The binder in this study covers a mostly helical surface of a coiled-coil domain-containing protein from Anaeramoeba flamelloides. Two helical stretches form much of that surface, with strands and loops alongside, and they present a mix of nonpolar, polar and charged side chains.

Target sequence: MQGLHQNLDQELFVCFQQYSSIEEIRKELFKNLNSGLYYLSQARFQMGRRSHTLNPLSFGNDLIASQRIRINQEEQISLQYQDELDNQENITSPKKIISRFGSTRTPRSLNNAQKSFQETLEVIVQLGEKQIELDQQIKRINSLKKKLDKKKNKKKNKKQIHEENFL

Starting binder, an 85-residue minibinder: SSAFGGPDRLVRRFAAEFFRSIYAALLEFGRLGRELRRVARAFHEAIKKDPELLEYLRAAAEEEEDPEIAEELRELLELMEEMDR

Predicted complex (target, then binder):
């Protein structure tokens, strides 16, 4: 009796620690995600500034590309992006593409976004491992609860039969 | 909106690779249990609160000239829709 109650209390304590650990890992996951999104937004803004100007527009991209052939002062911008595409020609893996973008020509904010998102992937794996451990712990707790309920029912049934035999 | 996205083919490829990898991992781990699926949905909901990013990803899928990267972006959008279920 005491052994089963003490075992259940101990397993519940472990379960609370696992919930706390999972909550900390969830906070780290969203911290890394938010950091990655922040740096990706900065990278988009910084690249937009350099492409400047005339701007904006996904519609304008096709027209700007035509006009870029006609306008020499935009040639420097075109060559920059072409060089980055040429660096990608020999890469079969997107990870290798990102690694090559980590060179001196890649904005620091894009490198920081890469780091944050890579850490996000690592935290996702860690979270999955911890969730499996928690599920196993919950199964152990439920098994102990069933054992305690069986013993309570046996004790209750014995008491009830005993009382029925005495008036 | 997409005003930041014009000449960013490098940023588009970066986004396609990492978000597709992230969503594939979240869906795989979501199959391990209901609690991890809840975390995956919360992650997805946080991304959906950034409408500029969503517009950027959709525009990238339509505008990407490399057919392999365009397919990866479409797969990402399909994974994101699966997360909504």
């Amino acid at each position: 009796m005491q052994g089963l109650h003490q075992n259940l209390d101990q397993e519940l304590f472990v379960c609370f620690q696992q919930y706390s650990s999972i909550e900390e890992i969830r906070k780290e996951l969203f911290k890394n995600l938010n950091s990655g999104l922040y740096y990706l937004s900065q990278a988009r803004f910084q690249m937009g500034r350099r492409s400047h100007t005339l701007n904006p527009l996904s519609f304008g991209n096709d027209l700007i590309a035509s006009q870029r052939i006609r306008i020499n002062q935009e040639e420097q911008i075109s060559l920059q992006y072409q060089d980055e595409l040429d660096n990608q020609e020999n890469i079969t893996s997107p990870k290798k593409i990102i690694s090559r973008f980590g060179s001196t020509r890649t904005p620091r904010s894009l490198n920081n976004a890469q780091k944050s998102f890579q850490e996000t992937l690592e935290v996702i794996v860690q979270l999955g491992e911890k969730q499996i451990e928690l599920d196993q712990q919950i199964k152990r707790i439920n098994s102990l609860k069933k054992k305690l309920d069986k013993k309570k029912n046996k004790k209750k049934n014995k008491k009830q039969i005993h009382e029925e035999n005495f008036l | 909106s997409s005003a930041f996205g014009g000449p960013d083919r490098l940023v588009r490829r970066f986004a396609a690779e990492f978000f597709r990898s992230i969503y594939a991992a979240l869906l795989e781990f979501g199959r391990l249990g209901r609690e991890l699926r809840r975390v995956a949905r919360a992650f997805h909901e946080a991304i959906k609160k950034d409408p500029e990013l969503l517009e950027y990803l959709r525009a990238a899928a339509e505008e990407e000239e490399d057919p392999e990267i365009a397919e990866e972006l479409r797969e990402l959008l399909e994974l994101m829709e699966e997360m909504d279920r």

The structures and binding effects described here may be plausible, but all are computed and none is measured. Each step edits the binder and is compared with the parent, the best design up to that point.

Problem. The first step makes L53I in helix 3 and E63Q in a loop. How does it compare with the starting design?

Solution. Predicted affinity falls. The edits move a side-chain branch and remove a negative charge, but neither design settles into a reliable pose, so contacts cannot explain the drop. The starting design remains the parent.

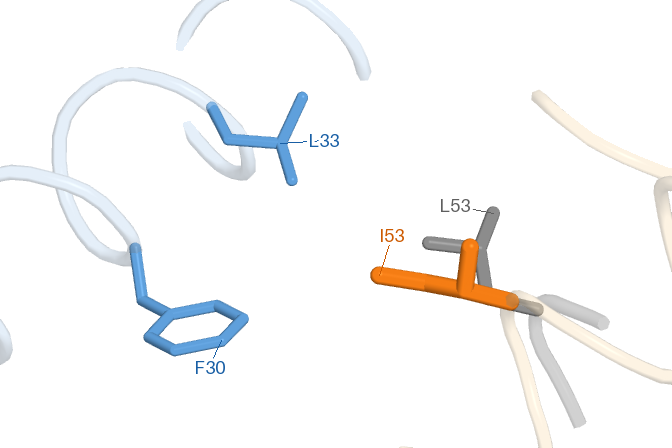
L53I near target F30 and L33, with the old side chain in gray, the new one in orange and target residues in blue. Only one of the repeated predictions is pictured each time, with dashes for its possible hydrogen bonds; only those that persist from model to model count as bonds in the text.

Problem. What does A46H, in helix 2, do to predicted binding?

Solution. Predicted binding is much stronger, and this design becomes the parent. With alanine, the binder has no dependable placement. With histidine it has one, in which H46 rests against target F30 and L33 and hydrogen-bonds to target N34. A flat ring bearing polar nitrogens probably suits this border between nonpolar and polar surface.

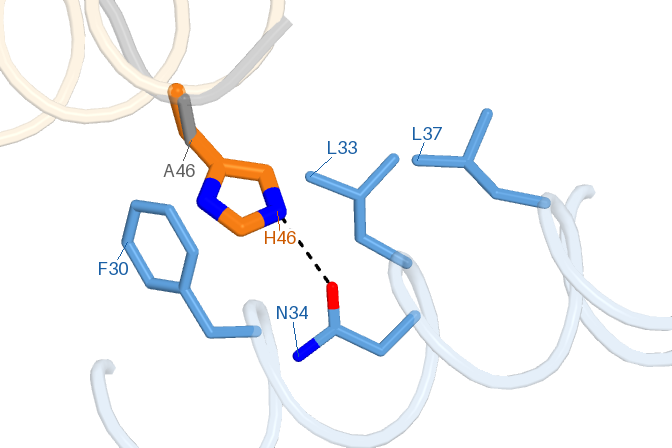
A46H with target F30, L33, N34 and L37.

Problem. How does the binder fare with A25S and L26Y in helix 1 and E35D in helix 2?

Solution. It comes out far behind in the prediction, and its pose becomes uncertain. In the parent, A25 touches target I69, L26 touches target I124, and E35 lies against target Y19 while its backbone hydrogen-bonds to target Q131. Adding hydroxyls beside isoleucines or shortening the acid could each disturb the fit, but the effects cannot be separated.

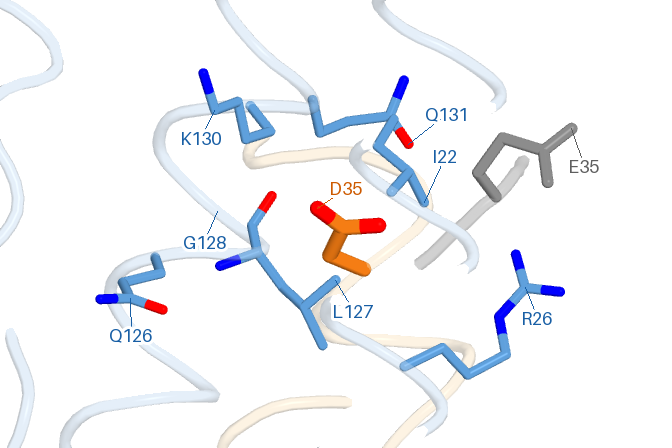
E35D with target I22, R26, L127 and Q131.

Problem. Two lysines enter, through I22K in helix 1 and Y56K in helix 3. What follows?

Solution. Predicted affinity falls sharply, and no convincing pose remains. The parent's I22 nestles among target T120, L121 and I124, while Y56 leans on target R44. One lysine would put a charge in a largely nonpolar patch and the other would face a like charge, so either may be responsible.

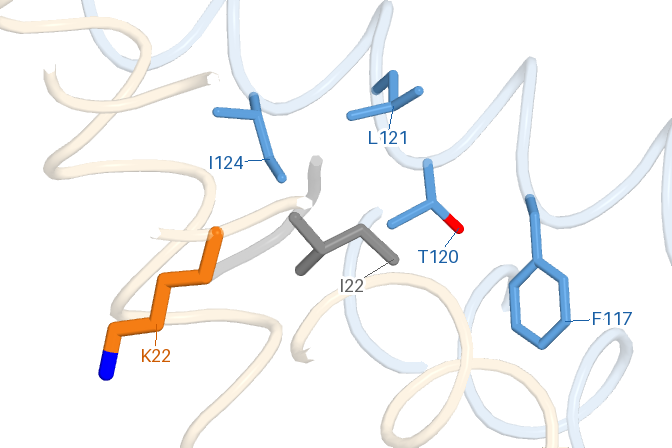
I22K with target F117, T120, L121 and I124.

Problem. F29Y adds a hydroxyl to a ring in helix 1. Does it matter?

Solution. The edit is expected to reduce affinity. F29 spans target I69, I71, I77, I124 and G128. Y29 keeps I124 and G128 and picks up target V125, but leaves the strand isoleucines, and binder E17 loses target I64. The hydroxyl is probably unwelcome in such oily surroundings.

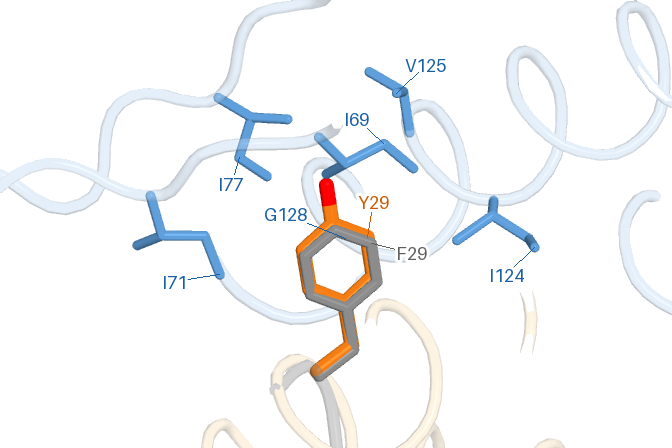
F29Y with target I69, I71, I77, I124, V125 and G128.

Problem. What is the effect of P7N, in the loop before helix 1, together with F43W in helix 2?

Solution. Predicted binding is far weaker, with no trustworthy pose. In the parent, P7 meets target M47, S51 and L54, and F43 sits against target F30 and L33. Asparagine may loosen the loop, or tryptophan may be too bulky for the space that phenylalanine fills.

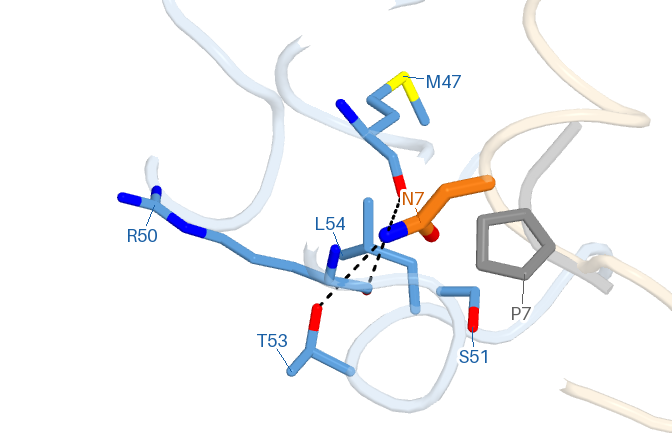
P7N with target M47, S51 and L54.

Problem. This step pairs F19Y in helix 1 with E35R in helix 2. Where does it land?

Solution. It lands well behind the parent in the prediction, and the binder's placement is no longer clear. F19 contacts target L37 and F117, nonpolar partners that offer little to a hydroxyl. E35 contacts target Y19, and an arginine there might be repelled by nearby target R26. Either edit could account for the loss.

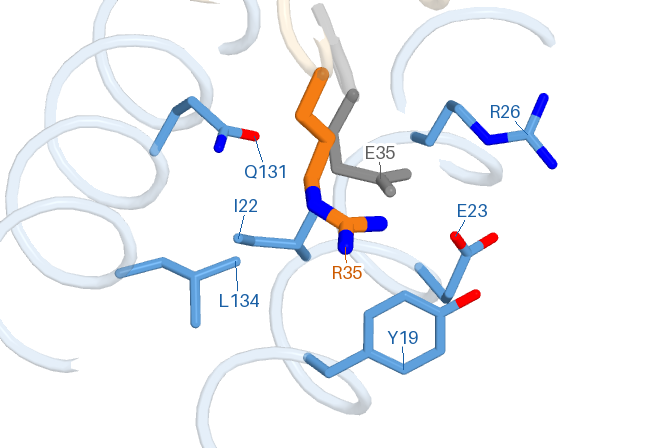
E35R with target Y19, I22, E23, R26 and Q131.

Problem. F18N in helix 1 and L36S in helix 2 replace nonpolar side chains with smaller polar ones. What happens?

Solution. Predicted affinity rises greatly, and both edits are carried forward. F18 lies across target Q114, F117, Q118 and L121, whereas N18 keeps F117 and hydrogen-bonds to Q114. L36 contacts target L127 and Q131, with a backbone hydrogen bond to the latter, whereas S36 only grazes Q131.

The binder also shifts. Its I22 reaches target F117, A25 reaches target I124 and F29 reaches target L127, while its contacts with target S51, F59 and I64 lapse. Less bulk may let helix 1 seat better, though neither edit can be credited alone.

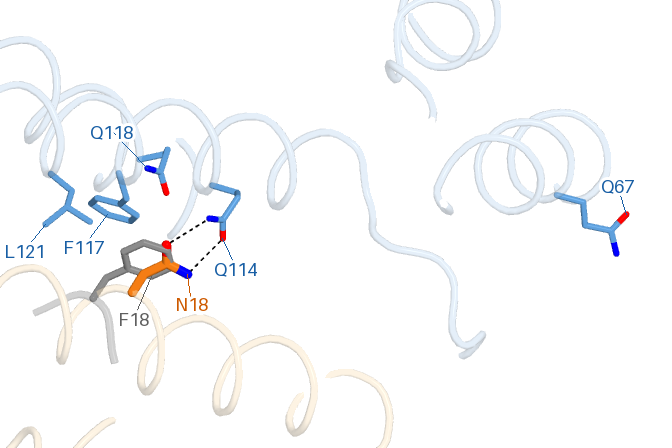
F18N with target Q114, F117, Q118 and L121.

Problem. What comes of D50Y, in the loop after helix 2, combined with L53R in helix 3?

Solution. The pair is expected to reduce affinity greatly. Y50 gains target L37, where D50 has no lasting contact, but R53 gives up the leucine's light touch on target L37, L40 and R44. The binder moves, making new contacts through A3, D8 and I22, while P7 leaves target M47 and F19 leaves target L40. That rearrangement may cost more than the added contacts provide.

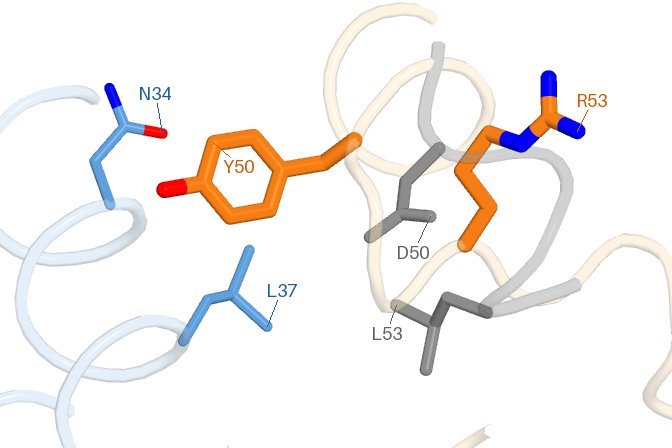
L53R and D50Y with target N34 and L37.

Problem. How does the prediction respond to L10Y and N18P in helix 1, plus E52L in helix 3?

Solution. Predicted affinity is much lower, and the pose is unresolved. In the parent, L10 contacts target L110, N18 engages target Q114 and F117, and E52 brushes target R44. Proline is a likely suspect because it removes the hydrogen-bonding amide and tends to break helices, but the other edits may contribute.

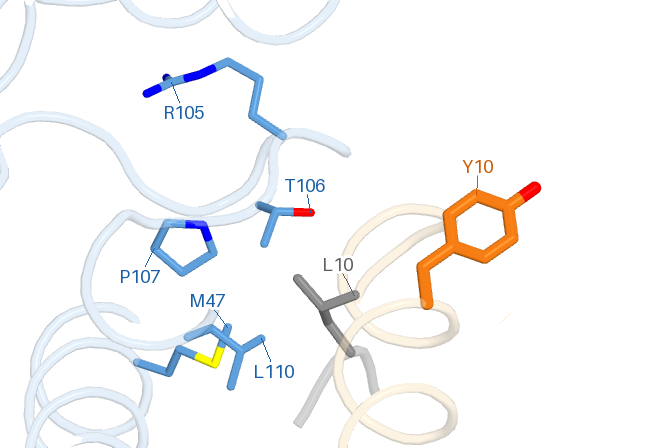
L10Y with target M47, P107 and L110.

Problem. G6D in the first loop arrives with L10A and F29L in helix 1. Is predicted binding stronger or weaker?

Solution. Predicted binding is stronger, and the new parent keeps all three edits. Position 6 has no stable contact before or after. L10 rests on target L110, while A10 only skims L110 and target M47. F29, by now on target L127 and G128, gives way to a leucine on target I124 and L127.

As the pose adjusts, binder I22 regains target L121, binder E35 meets target Y19 and I22, and binder L32 leaves target I132. Unlike tyrosine, leucine keeps position 29 wholly nonpolar, which may help, but its share of the gain is unknown.

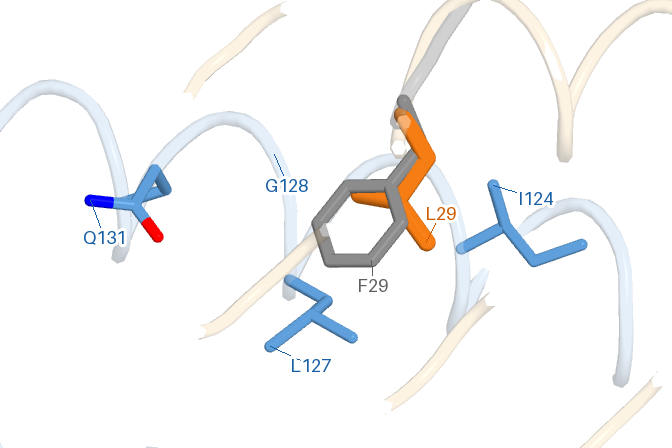
F29L with target I124, L127, G128 and Q131.

Problem. What results from G5V in the first loop and F14Y in helix 1?

Solution. Predicted affinity falls steeply. Position 5 stays free of lasting contacts. F14 fits among target L40, L110, A113, Q114 and F117, but Y14 retains only Q114, now with a hydrogen bond. The binder shifts, and although L32 recovers target I132, E35 loses target Y19, I22 and Q131. The hydroxyl probably draws the ring out of its pocket, though G5V may also play a part.

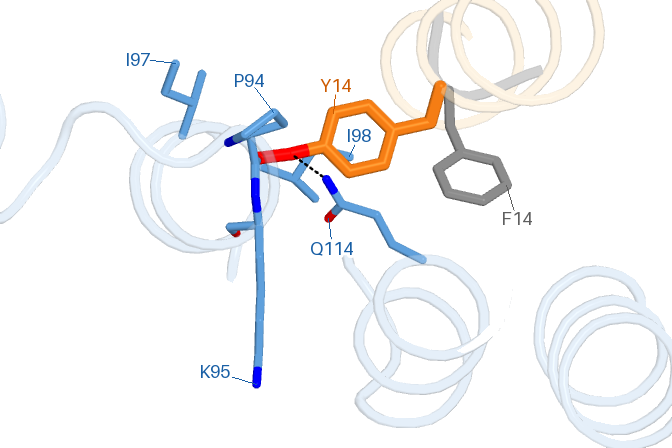
F14Y with target Q114, P94, K95, I97 and I98.

Problem. How does the design do with A60G in helix 3 and D66W in a loop?

Solution. It comes out ahead in the prediction and becomes the parent. Neither position holds a persistent contact with the target, before or after, so the interface does not explain the gain.

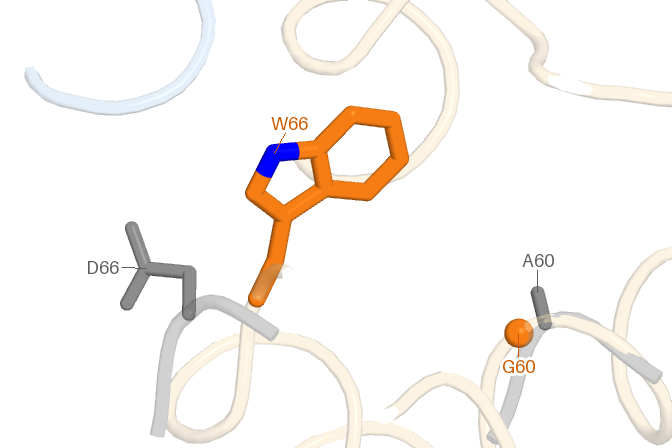
A60G and D66W, with no target residue close enough to be drawn.

Problem. R34K exchanges one positive side chain for another in helix 2. What is the result?

Solution. Predicted affinity is essentially unchanged, and the parent stays. Arginine and lysine both just brush target Q131, so this position probably contributes little. Binder I22 gains target T120 without evident benefit.

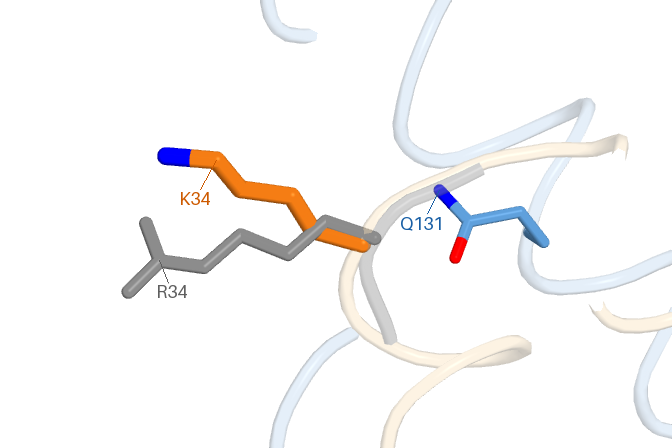
R34K with target Q131.

Problem. What happens with L26N in helix 1 and D50N in the loop after helix 2?

Solution. Predicted affinity is lower, so neither edit is kept. N26 still meets target I124, as the leucine does, and N50 makes a faint new contact with target L37. Binder I22 gains target T120, but F43 loses both T120 and target L29. An amide is probably a poorer partner for isoleucine, although D50N is not ruled out.

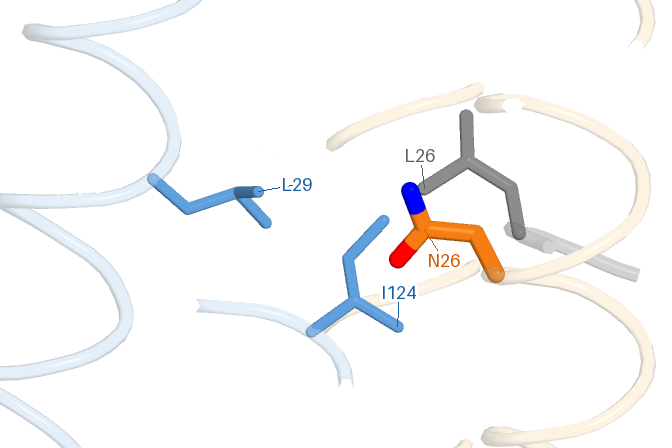
L26N with target L29 and I124.

The best design overall carries G6D, L10A, F18N, F29L, L36S, A46H, A60G and D66W. Its predicted binding is far stronger than that of the starting design, and its interface is modelled with confidence.

Final binder: SSAFGDPDRAVRRFAAENFRSIYAALLELGRLGRESRRVARAFHEHIKKDPELLEYLRAGAEEEEWPEIAEELRELLELMEEMDR

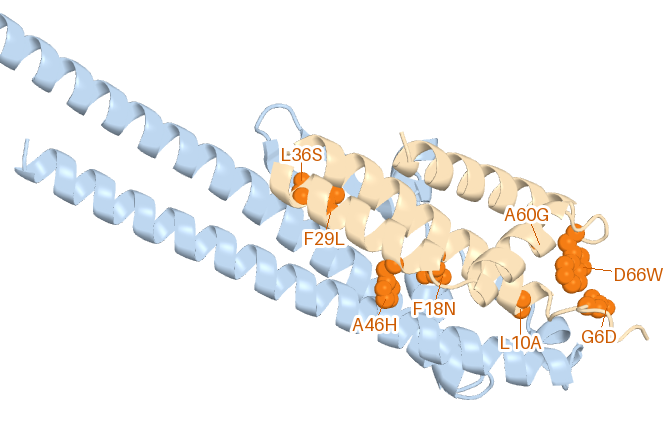
The final complex, with the target in pale blue, the binder in pale orange and side chains that differ from the start as orange spheres.

On this target, the predictions favor a nonpolar core with hydrogen bonds at its edges. In binder helix 1, F14 and F19 supply plain aromatic rings to the patch around target L40 and F117. Binder I22, A25, L26, L29 and L32 continue the nonpolar strip over target L121, I124 and L127 and the strand residues I69 and I71. In helix 2, V39, F43 and I47 cover target L127, L29, L33 and L37.

At the edges, the favored design has histidine at 46 for target F30, L33 and N34, the clearest gain from a single edit. It has asparagine at 18 for target Q114, and a small serine at 36, whose backbone, like that of E35, bonds to target Q131 in the final model. Binder R9 hydrogen-bonds to target N61, R38 forms a salt bridge with target E23, and Y56 leans on target R44.

The predictions disfavor tyrosine at 29. With less certainty, since those edits come in combinations, they also disfavor tyrosine at 14 or 19, polar or charged groups at 22, 25 or 26, proline at 18, tryptophan at 43, and positive charge at 35, 53 or 56.